Nanobody design against a Pyrobaculum exosome subunit

Target sequence, possibly a single domain of the subunit: MRCRYVEISVIIHATESLERVLEALRNFFGPLPIVVEVYEGHHGNPIYLATSYVEDCDGLLDKLCAAFSREVPASRGEGEGLYYLRLDKQALARGQVRAVDHDDVVRLKIRTKGDLCTG

Starting nanobody: QVQLVESGGGLVQAGDSLRLSCAASGRTSSISLVAWFRQAPGKEREFVAAILWKQDNTYYADSVRGRFTISKDNAKNTVNLRMNSLKSEDTAIYYCAANTGKFGYVFLSARFFDYWGQGTQVTVSS

Folding the sequences together gives this model.
Amino acid sequence: MRCRYVEISVIIHATESLERVLEALRNFFGPLPIVVEVYEGHHGNPIYLATSYVEDCDGLLDKLCAAFSREVPASRGEGEGLYYLRLDKQALARGQVRAVDHDDVVRLKIRTKGDLCTG
Amino acid sequence: QVQLVESGGGLVQAGDSLRLSCAASGRTSSISLVAWFRQAPGKEREFVAAILWKQDNTYYADSVRGRFTISKDNAKNTVNLRMNSLKSEDTAIYYCAANTGKFGYVFLSARFFDYWGQGTQVTVSS
Repeated sequence: MRCRYVEISVIIHATESLERVLEALRNFFGPLPIVVEVYEGHHGNPIYLATSYVEDCDGLLDKLCAAFSREVPASRGEGEGLYYLRLDKQALARGQVRAVDHDDVVRLKIRTKGDLCTG
Repeated sequence: QVQLVESGGGLVQAGDSLRLSCAASGRTSSISLVAWFRQAPGKEREFVAAILWKQDNTYYADSVRGRFTISKDNAKNTVNLRMNSLKSEDTAIYYCAANTGKFGYVFLSARFFDYWGQGTQVTVSS
């Protein structure tokens, strides 16, 4: 198994549709269980944290590699096979996969045996 | 509609084990998630553990991880919470709750649960 795990997380603010963002995650990542936590924001408004942890993830890794023409713009973490990727949350809600550097993102932490994408 | 009935609460000593049961009836095929919440006096209702009804994935609050085990008995439509190594901090009314129709989502806030049992008291004496 090439993919050890993927951790997925996204912060969803009160000004956004919780249902739309959750649907976007399901549409791209598949029927993975998604944990939804609620926190109180600065003015008492809800802030949602949606997370998923996936261990059978070779298929997900293949989707990511295909979406980026096998050149996924992930940054490396400490140790072997650790990668971080930020996907534009709003683009994902429209069915588009786009890597970005800002904070309005779906965050991926990916642990692999070897390279992220293989030929 | 879904009805939930808790049982198994009681008075125990610190370090003891206790098993709570939540019997589900009615339109049980619509259940997507069952969770246990608890409420101590003067506090808000807090998440304890959850199980996805069809997928059997389990989730635990940090304060109970490693001590509590949630499981489902499909033949009886029953969700159980086995509580080991009980502490005085575990004293609370324990509630069983169900979410319906939102398969694959694990909600940790009481606001997302449509159906609730009446609660069962667990008291842990030192």

The site comprised the target's I34–V38 strand, the preceding loop at P33, nearby P46 and Y48, and a helix bearing L18, L22 and R26. The nanobody's CDR3 ran along the strand, pairing backbone to backbone, while CDR2 met target P33 and V35. Numbering is sequential along each chain rather than by an antibody scheme, and every swap is in the nanobody. All structures, and all verdicts on binding, were computed rather than measured.

N57L+G104W+Y105T+V106F was strongly disfavored by the calculation. Nanobody G104 and V106 had made backbone hydrogen bonds to the target strand, and Y105 had covered target L22, R26 and I34. The variant had no reliable pose, but bulkier neighbors around a shrunken 105 may have disturbed that fit.

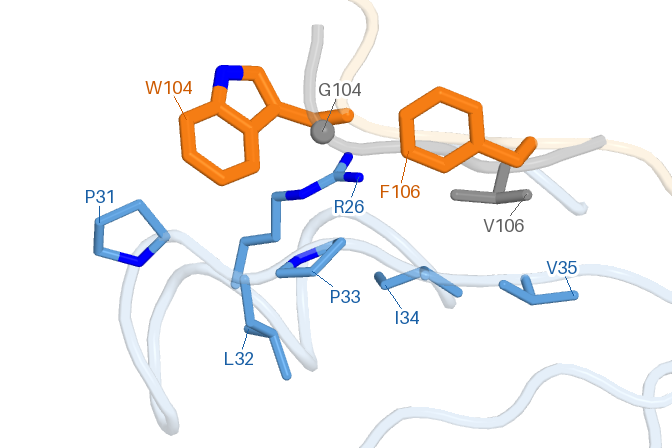
G104W and V106F near target R26 and P33–V35, with old side chains gray, new ones orange and target residues blue. Dashes in these pictures mark polar contacts in a single prediction; the discussion ignores those that don't recur across predictions.

The calculation also went heavily against L52A+Y59E+G104S+S109G, which could not be placed with confidence. Nanobody L52, Y59 and S109 had rested on target P33, V35 and V38, respectively. Trimming side chains and putting a charge beside a valine plausibly cost nonpolar contact.

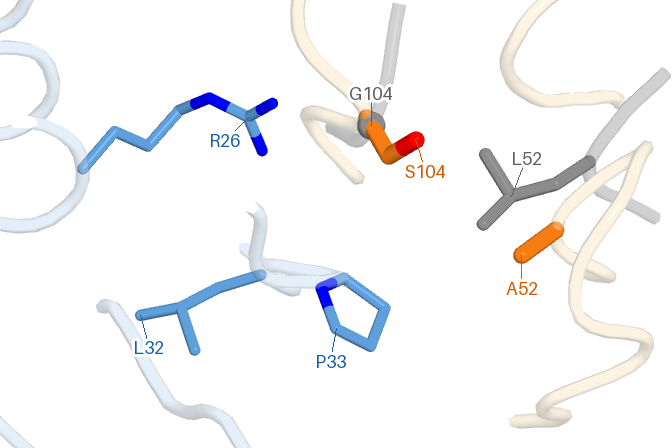
G104S and L52A near target R26, L32 and P33.

Y105F+F107V+L108W was sharply disfavored. It removed the hydroxyl from nanobody Y105, a hydrogen-bond partner of target R26, shrank the side chain on target V36, and enlarged the one on V35 and E37. No dependable pose emerged to show which mattered.

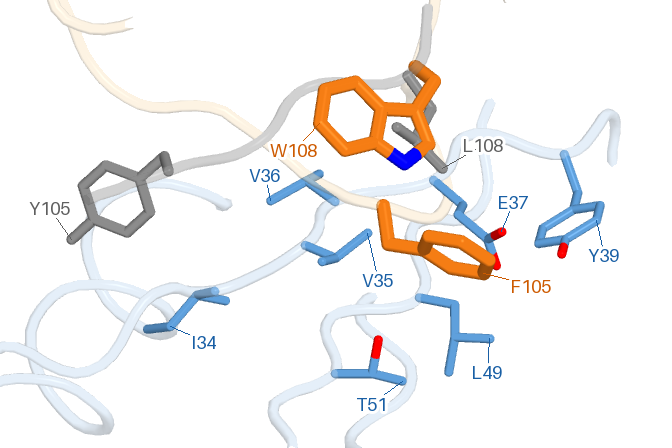
Y105F and L108W, overlaid on the earlier pose, beside target I34–E37.

For G104Q+F107M+S109F, the prediction was much poorer and the binding mode unresolved. All of these nanobody positions had lain along the strand, at target I34, V36 and V38, where larger residues at 104 and 109 may have hindered a close approach.

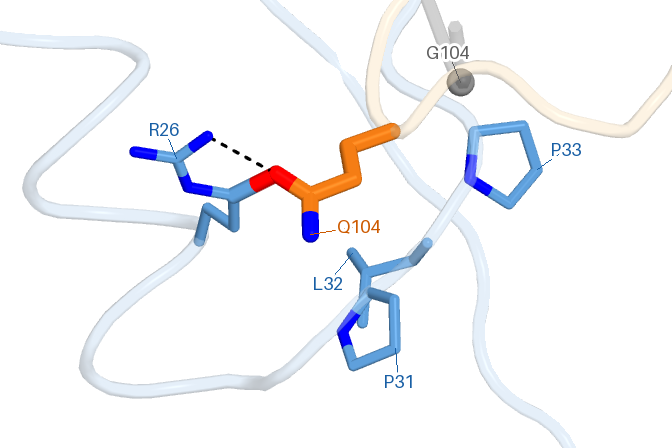
G104Q near target R26 and P31–P33.

Y59V+G104S+Y105V was disfavored, also without a trustworthy pose. Valine keeps a nonpolar surface but lacks tyrosine's reach, so nanobody 59 may have fallen short of target V35, and 105 of the helix.

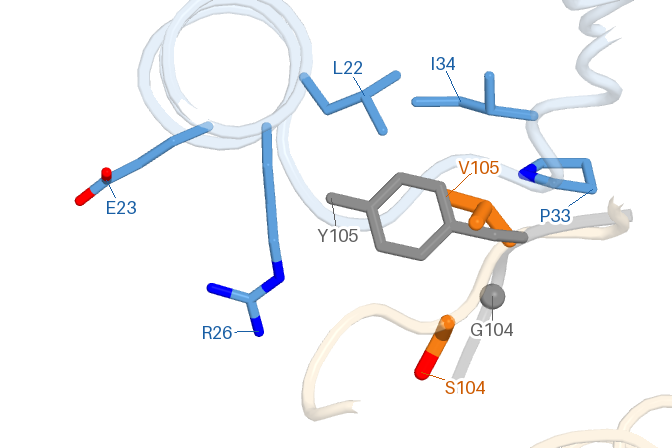
Y105V and G104S near target L22, R26 and I34.

The calculation strongly disfavored Y105L+F112M and settled on no clear pose. Nanobody Y105 had bridged helix and strand, as had F112 across target L18, V38 and Y48. Both replacements were hydrophobic, suggesting that ring shape mattered at one or both positions.

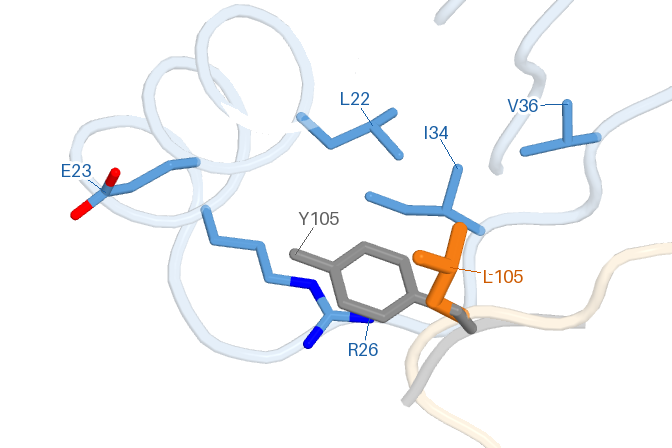
Y105L near target L22, R26, I34 and V36.

G104W+F107Y+R111K was disfavored. Nanobody W104 kept the backbone bond to target I34 and added packing on it and on L22, E23 and R26. Y107 reached target L18 as well as V36, while K111 lost the arginine's faint contacts. The pose shifted, bringing nanobody Q55 onto target Y53 and bonding Y59 to target T51. However, nanobody L52 left target P33, and target R26 lost its bond to F103 and its packing with Y105. The new contacts apparently did not repay the displaced ones.

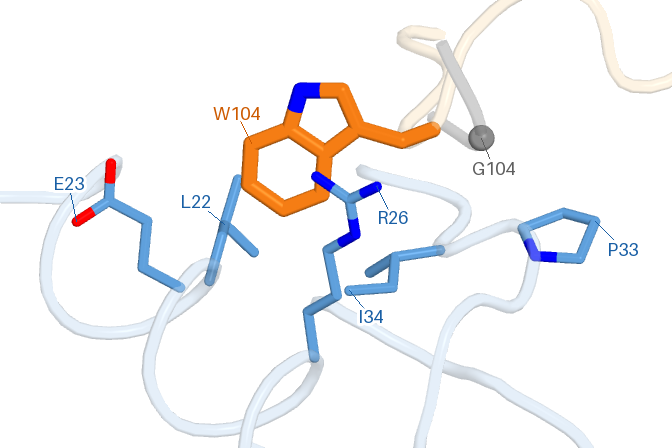
G104W beside target L22, E23, R26 and I34.

G104I+Y105F+S109G fared far worse in the calculation, leaving the pose uncertain. A branched side chain at nanobody 104 would restrict the backbone that had bonded to target I34, while the other swaps removed a hydroxyl near target R26 and the side chain on V38.

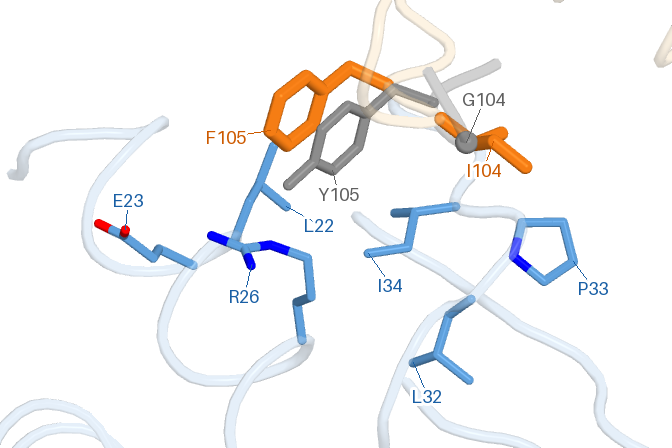
Y105F and G104I near target L22, R26 and I34.

L52I+Y105F+V106H+L108R was heavily disfavored and yielded no credible complex. Nanobody V106 and L108 had both packed against target V35. Polar histidine and charged arginine probably suited that surface poorly, even with target E37 near the arginine.

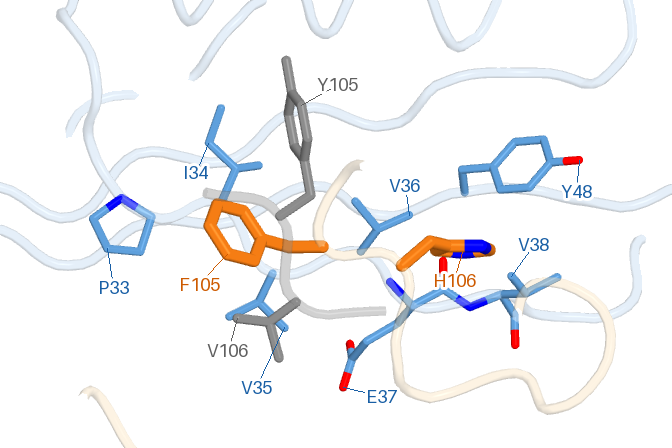
Y105F and V106H, overlaid on the earlier pose, beside target P33–V38.

With N57R+G104R+S109Q+F112L, predicted binding fell steeply and no firm pose remained. Long polar side chains replaced smaller nanobody residues at target P33, I34 and V38, and the ring against target L18 and Y48 was gone. Any of these could have contributed.

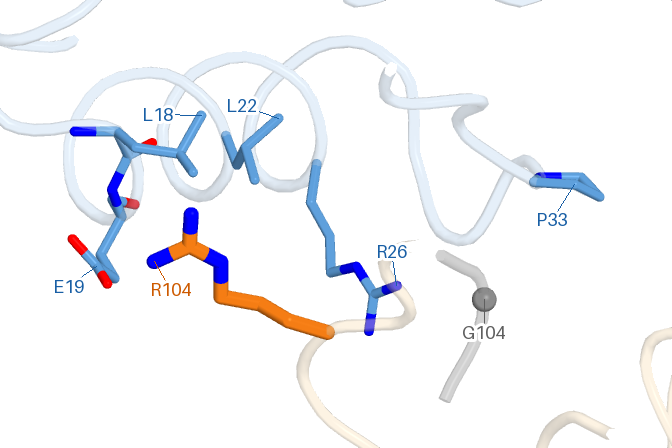
G104R, overlaid on the earlier pose, near target E19, L22 and R26.

F103Y+F107Y was favored by the calculation and became the current lead. Nanobody 103 kept its backbone bond to target R26, and 107 stayed on target V36. Each swap preserved the ring and added a hydroxyl, but the unchanged contacts did not explain the gain. F107Y had also appeared in a disfavored design, so the accompanying swaps evidently mattered.

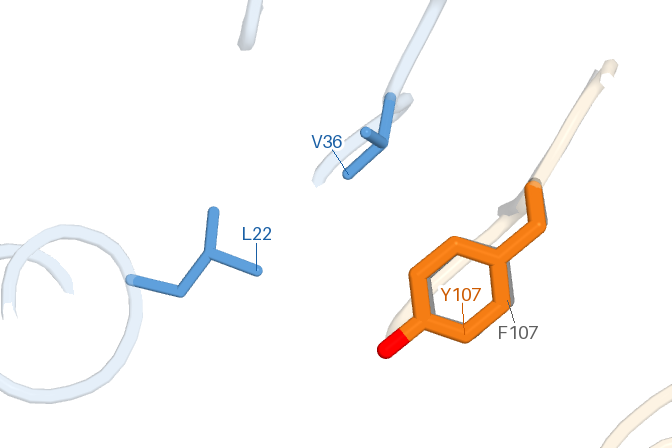
F107Y beside target L22 and V36.

Against that lead, Y103R+Y105F+R111W was strongly disfavored, with no convincing pose. An arginine at nanobody 103 might have repelled target R26. The design also altered the ring on target L22 and I34, and put a bulky indole where R111 had only grazed target V38, P46 and Y48.

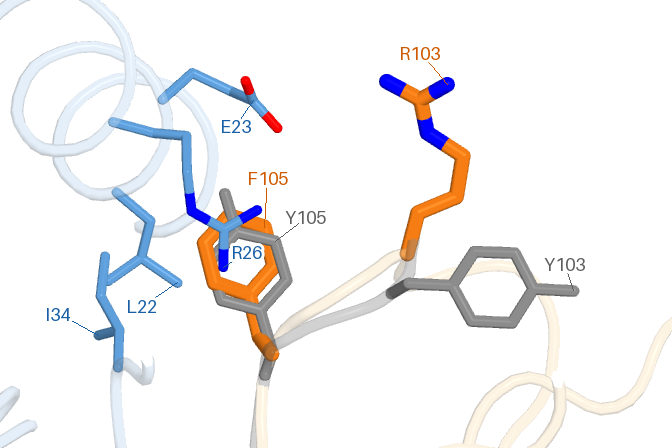
Y105F and Y103R near target L22, E23, R26 and I34.

The calculation likewise came down hard on Y103R+L108N+F112Y, whose placement was uncertain. Besides the positive charge near target R26, it brought an amide to target V35 and a hydroxyl to the L18, V38 and Y48 patch. Burying polar groups without partners may have been costly.

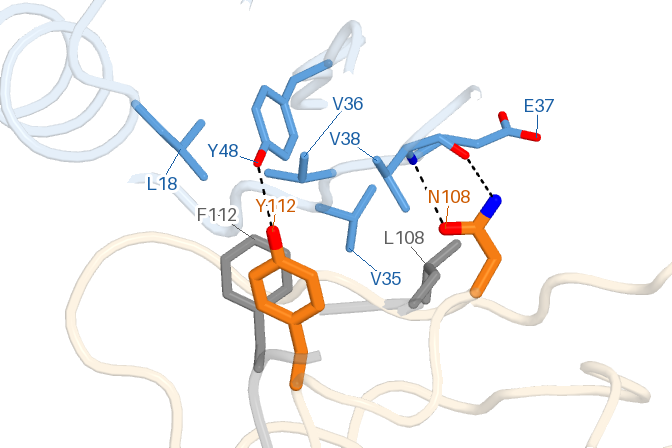
L108N and F112Y near target L18, V35–V38 and Y48.

L33D+Q55S+N57F was favored and took over as the current lead. Nanobody N57 had merely brushed target P33, whereas F57 lay against both P33 and V35, and R111 now packed on target V38. Nanobody 33 and 55 made no lasting contact before or after. A ring covering nonpolar surface was the likeliest explanation, though it was not tested alone.

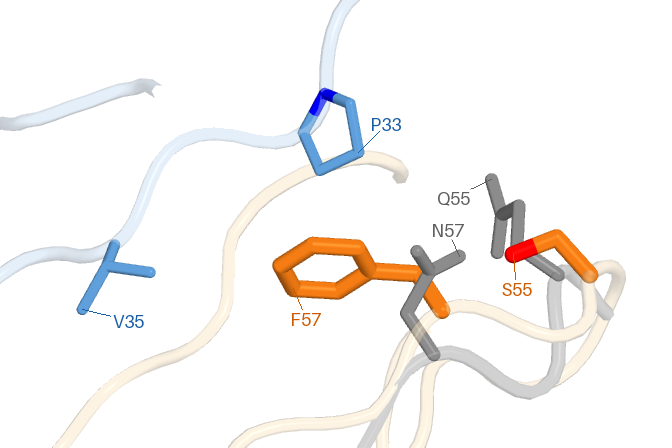
N57F and Q55S near target P33 and V35.

Y59F+G104F+L108P was disfavored by a wide margin and gave no reliable pose. Nanobody L108 had hydrogen-bonded through its backbone to target V36. Proline lacks an amide hydrogen and fits strand pairing poorly, making it a reasonable suspect alongside the added bulk at 104.

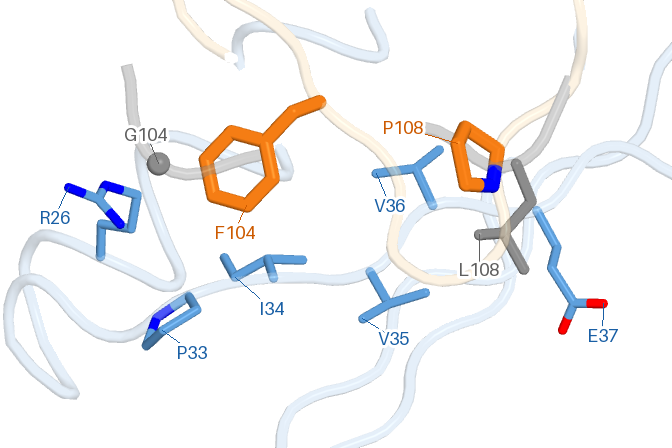
G104F and L108P, overlaid on the earlier pose, near target R26 and P33–E37.

The calculation favored L52P+K54S+N99H+A110P, making it the current lead. None of the new residues touched the target steadily, and nanobody 52 gave up its contact with target P33. Nanobody Y103 gained packing on target R26 as Y105 lost it, F112 extended to target V36, and G104 lost its backbone bond to target I34. The prolines may have stiffened the loops helpfully, but the contacts alone left the improvement unexplained.

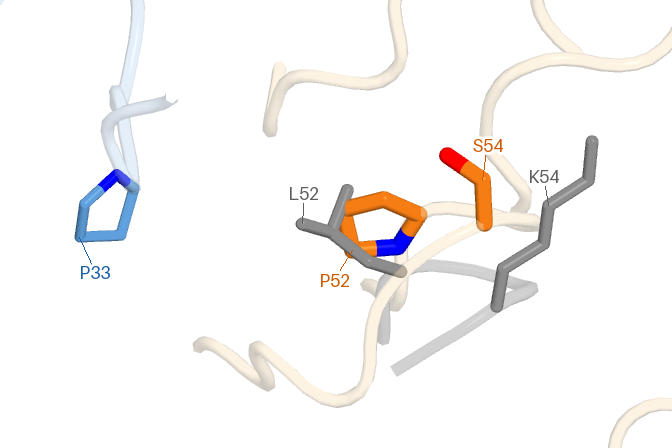
L52P and K54S near target P33.

T100V+Y103G+V106I was disfavored. Nanobody I106 kept the valine's backbone bonds and its packing on target V35, and 100 remained out of steady contact. G103 scarcely reached target R26, although Y105 returned to it. Losing the ring at 103 seemed the most likely cost.

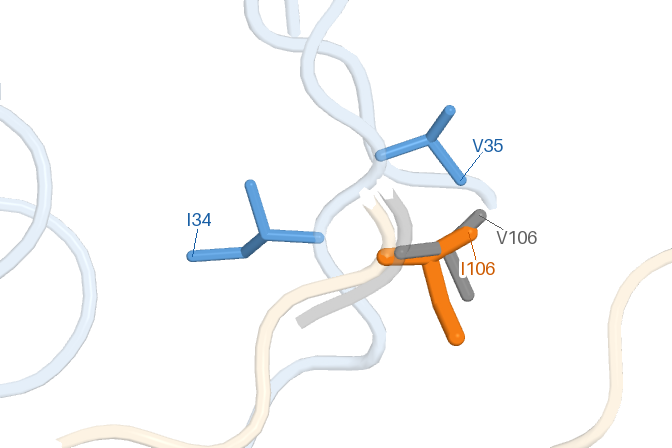
V106I beside target I34 and V35.

Y105I+Y107W+F112V was also disfavored by the calculation. Nanobody I105 retained target L22 and I34 and added V36, while W107 spread from V36 to L18, V38 and Y48. That was the patch F112 had covered, and V112 now only skimmed V38. Nanobody Y103 moved its packing from target R26 to E19, and both it and G104 made backbone bonds to R26. The tryptophan appeared to fill the vacancy without making up for the rings lost at 105 and 112.

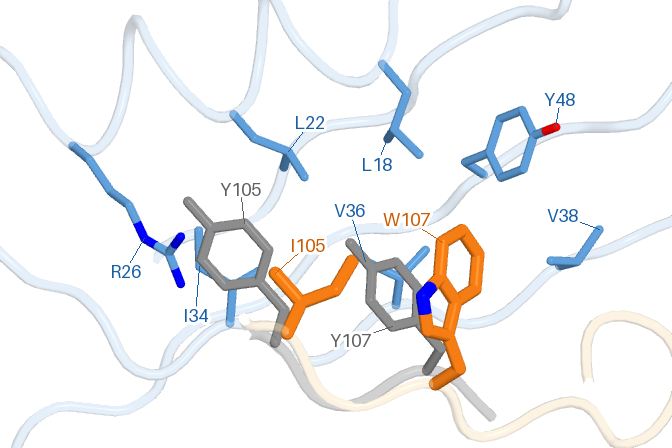
Y105I and Y107W among target L18, L22, I34, V36, V38 and Y48.

The best design overall carried L33D+L52P+K54S+Q55S+N57F+N99H+F103Y+F107Y+A110P. It had a confidently modelled interface and was strongly favored over the start.

Its sequence: QVQLVESGGGLVQAGDSLRLSCAASGRTSSISDVAWFRQAPGKEREFVAAIPWSSDFTYYADSVRGRFTISKDNAKNTVNLRMNSLKSEDTAIYYCAAHTGKYGYVYLSPRFFDYWGQGTQVTVSS

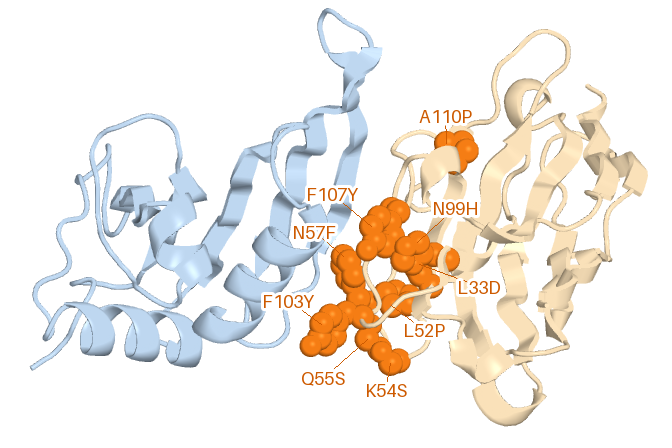
The whole final complex, with the target pale blue, the nanobody pale orange and the changed side chains as orange spheres.

The predictions favored a binder that paired with the target's strand and covered the nonpolar surface on either side. Nanobody V106 and L108 carried the backbone bonds to target I34 and V36, with aliphatic side chains on V35. Aromatic residues surrounded them: F57 on target P33 and V35, Y59 on V35, Y103 on R26, Y105 on L22 and I34, Y107 on V36, and F112 across L18, V36, V38 and Y48. Small S109 and the long side chain of R111 covered target V38.

Every design that replaced nanobody Y59, G104, Y105, V106, L108, S109, R111 or F112 was disfavored, so the predictions favored keeping them, although no swap was tested alone. They also argued against polar residues or proline at 106 and 108 where tried, arginine or glycine at 103, and smaller side chains in place of the rings. The predicted gains came in designs that kept the strand-pairing core while adding hydroxyls at 103 and 107, a ring at 57, or changes around the edge of the interface.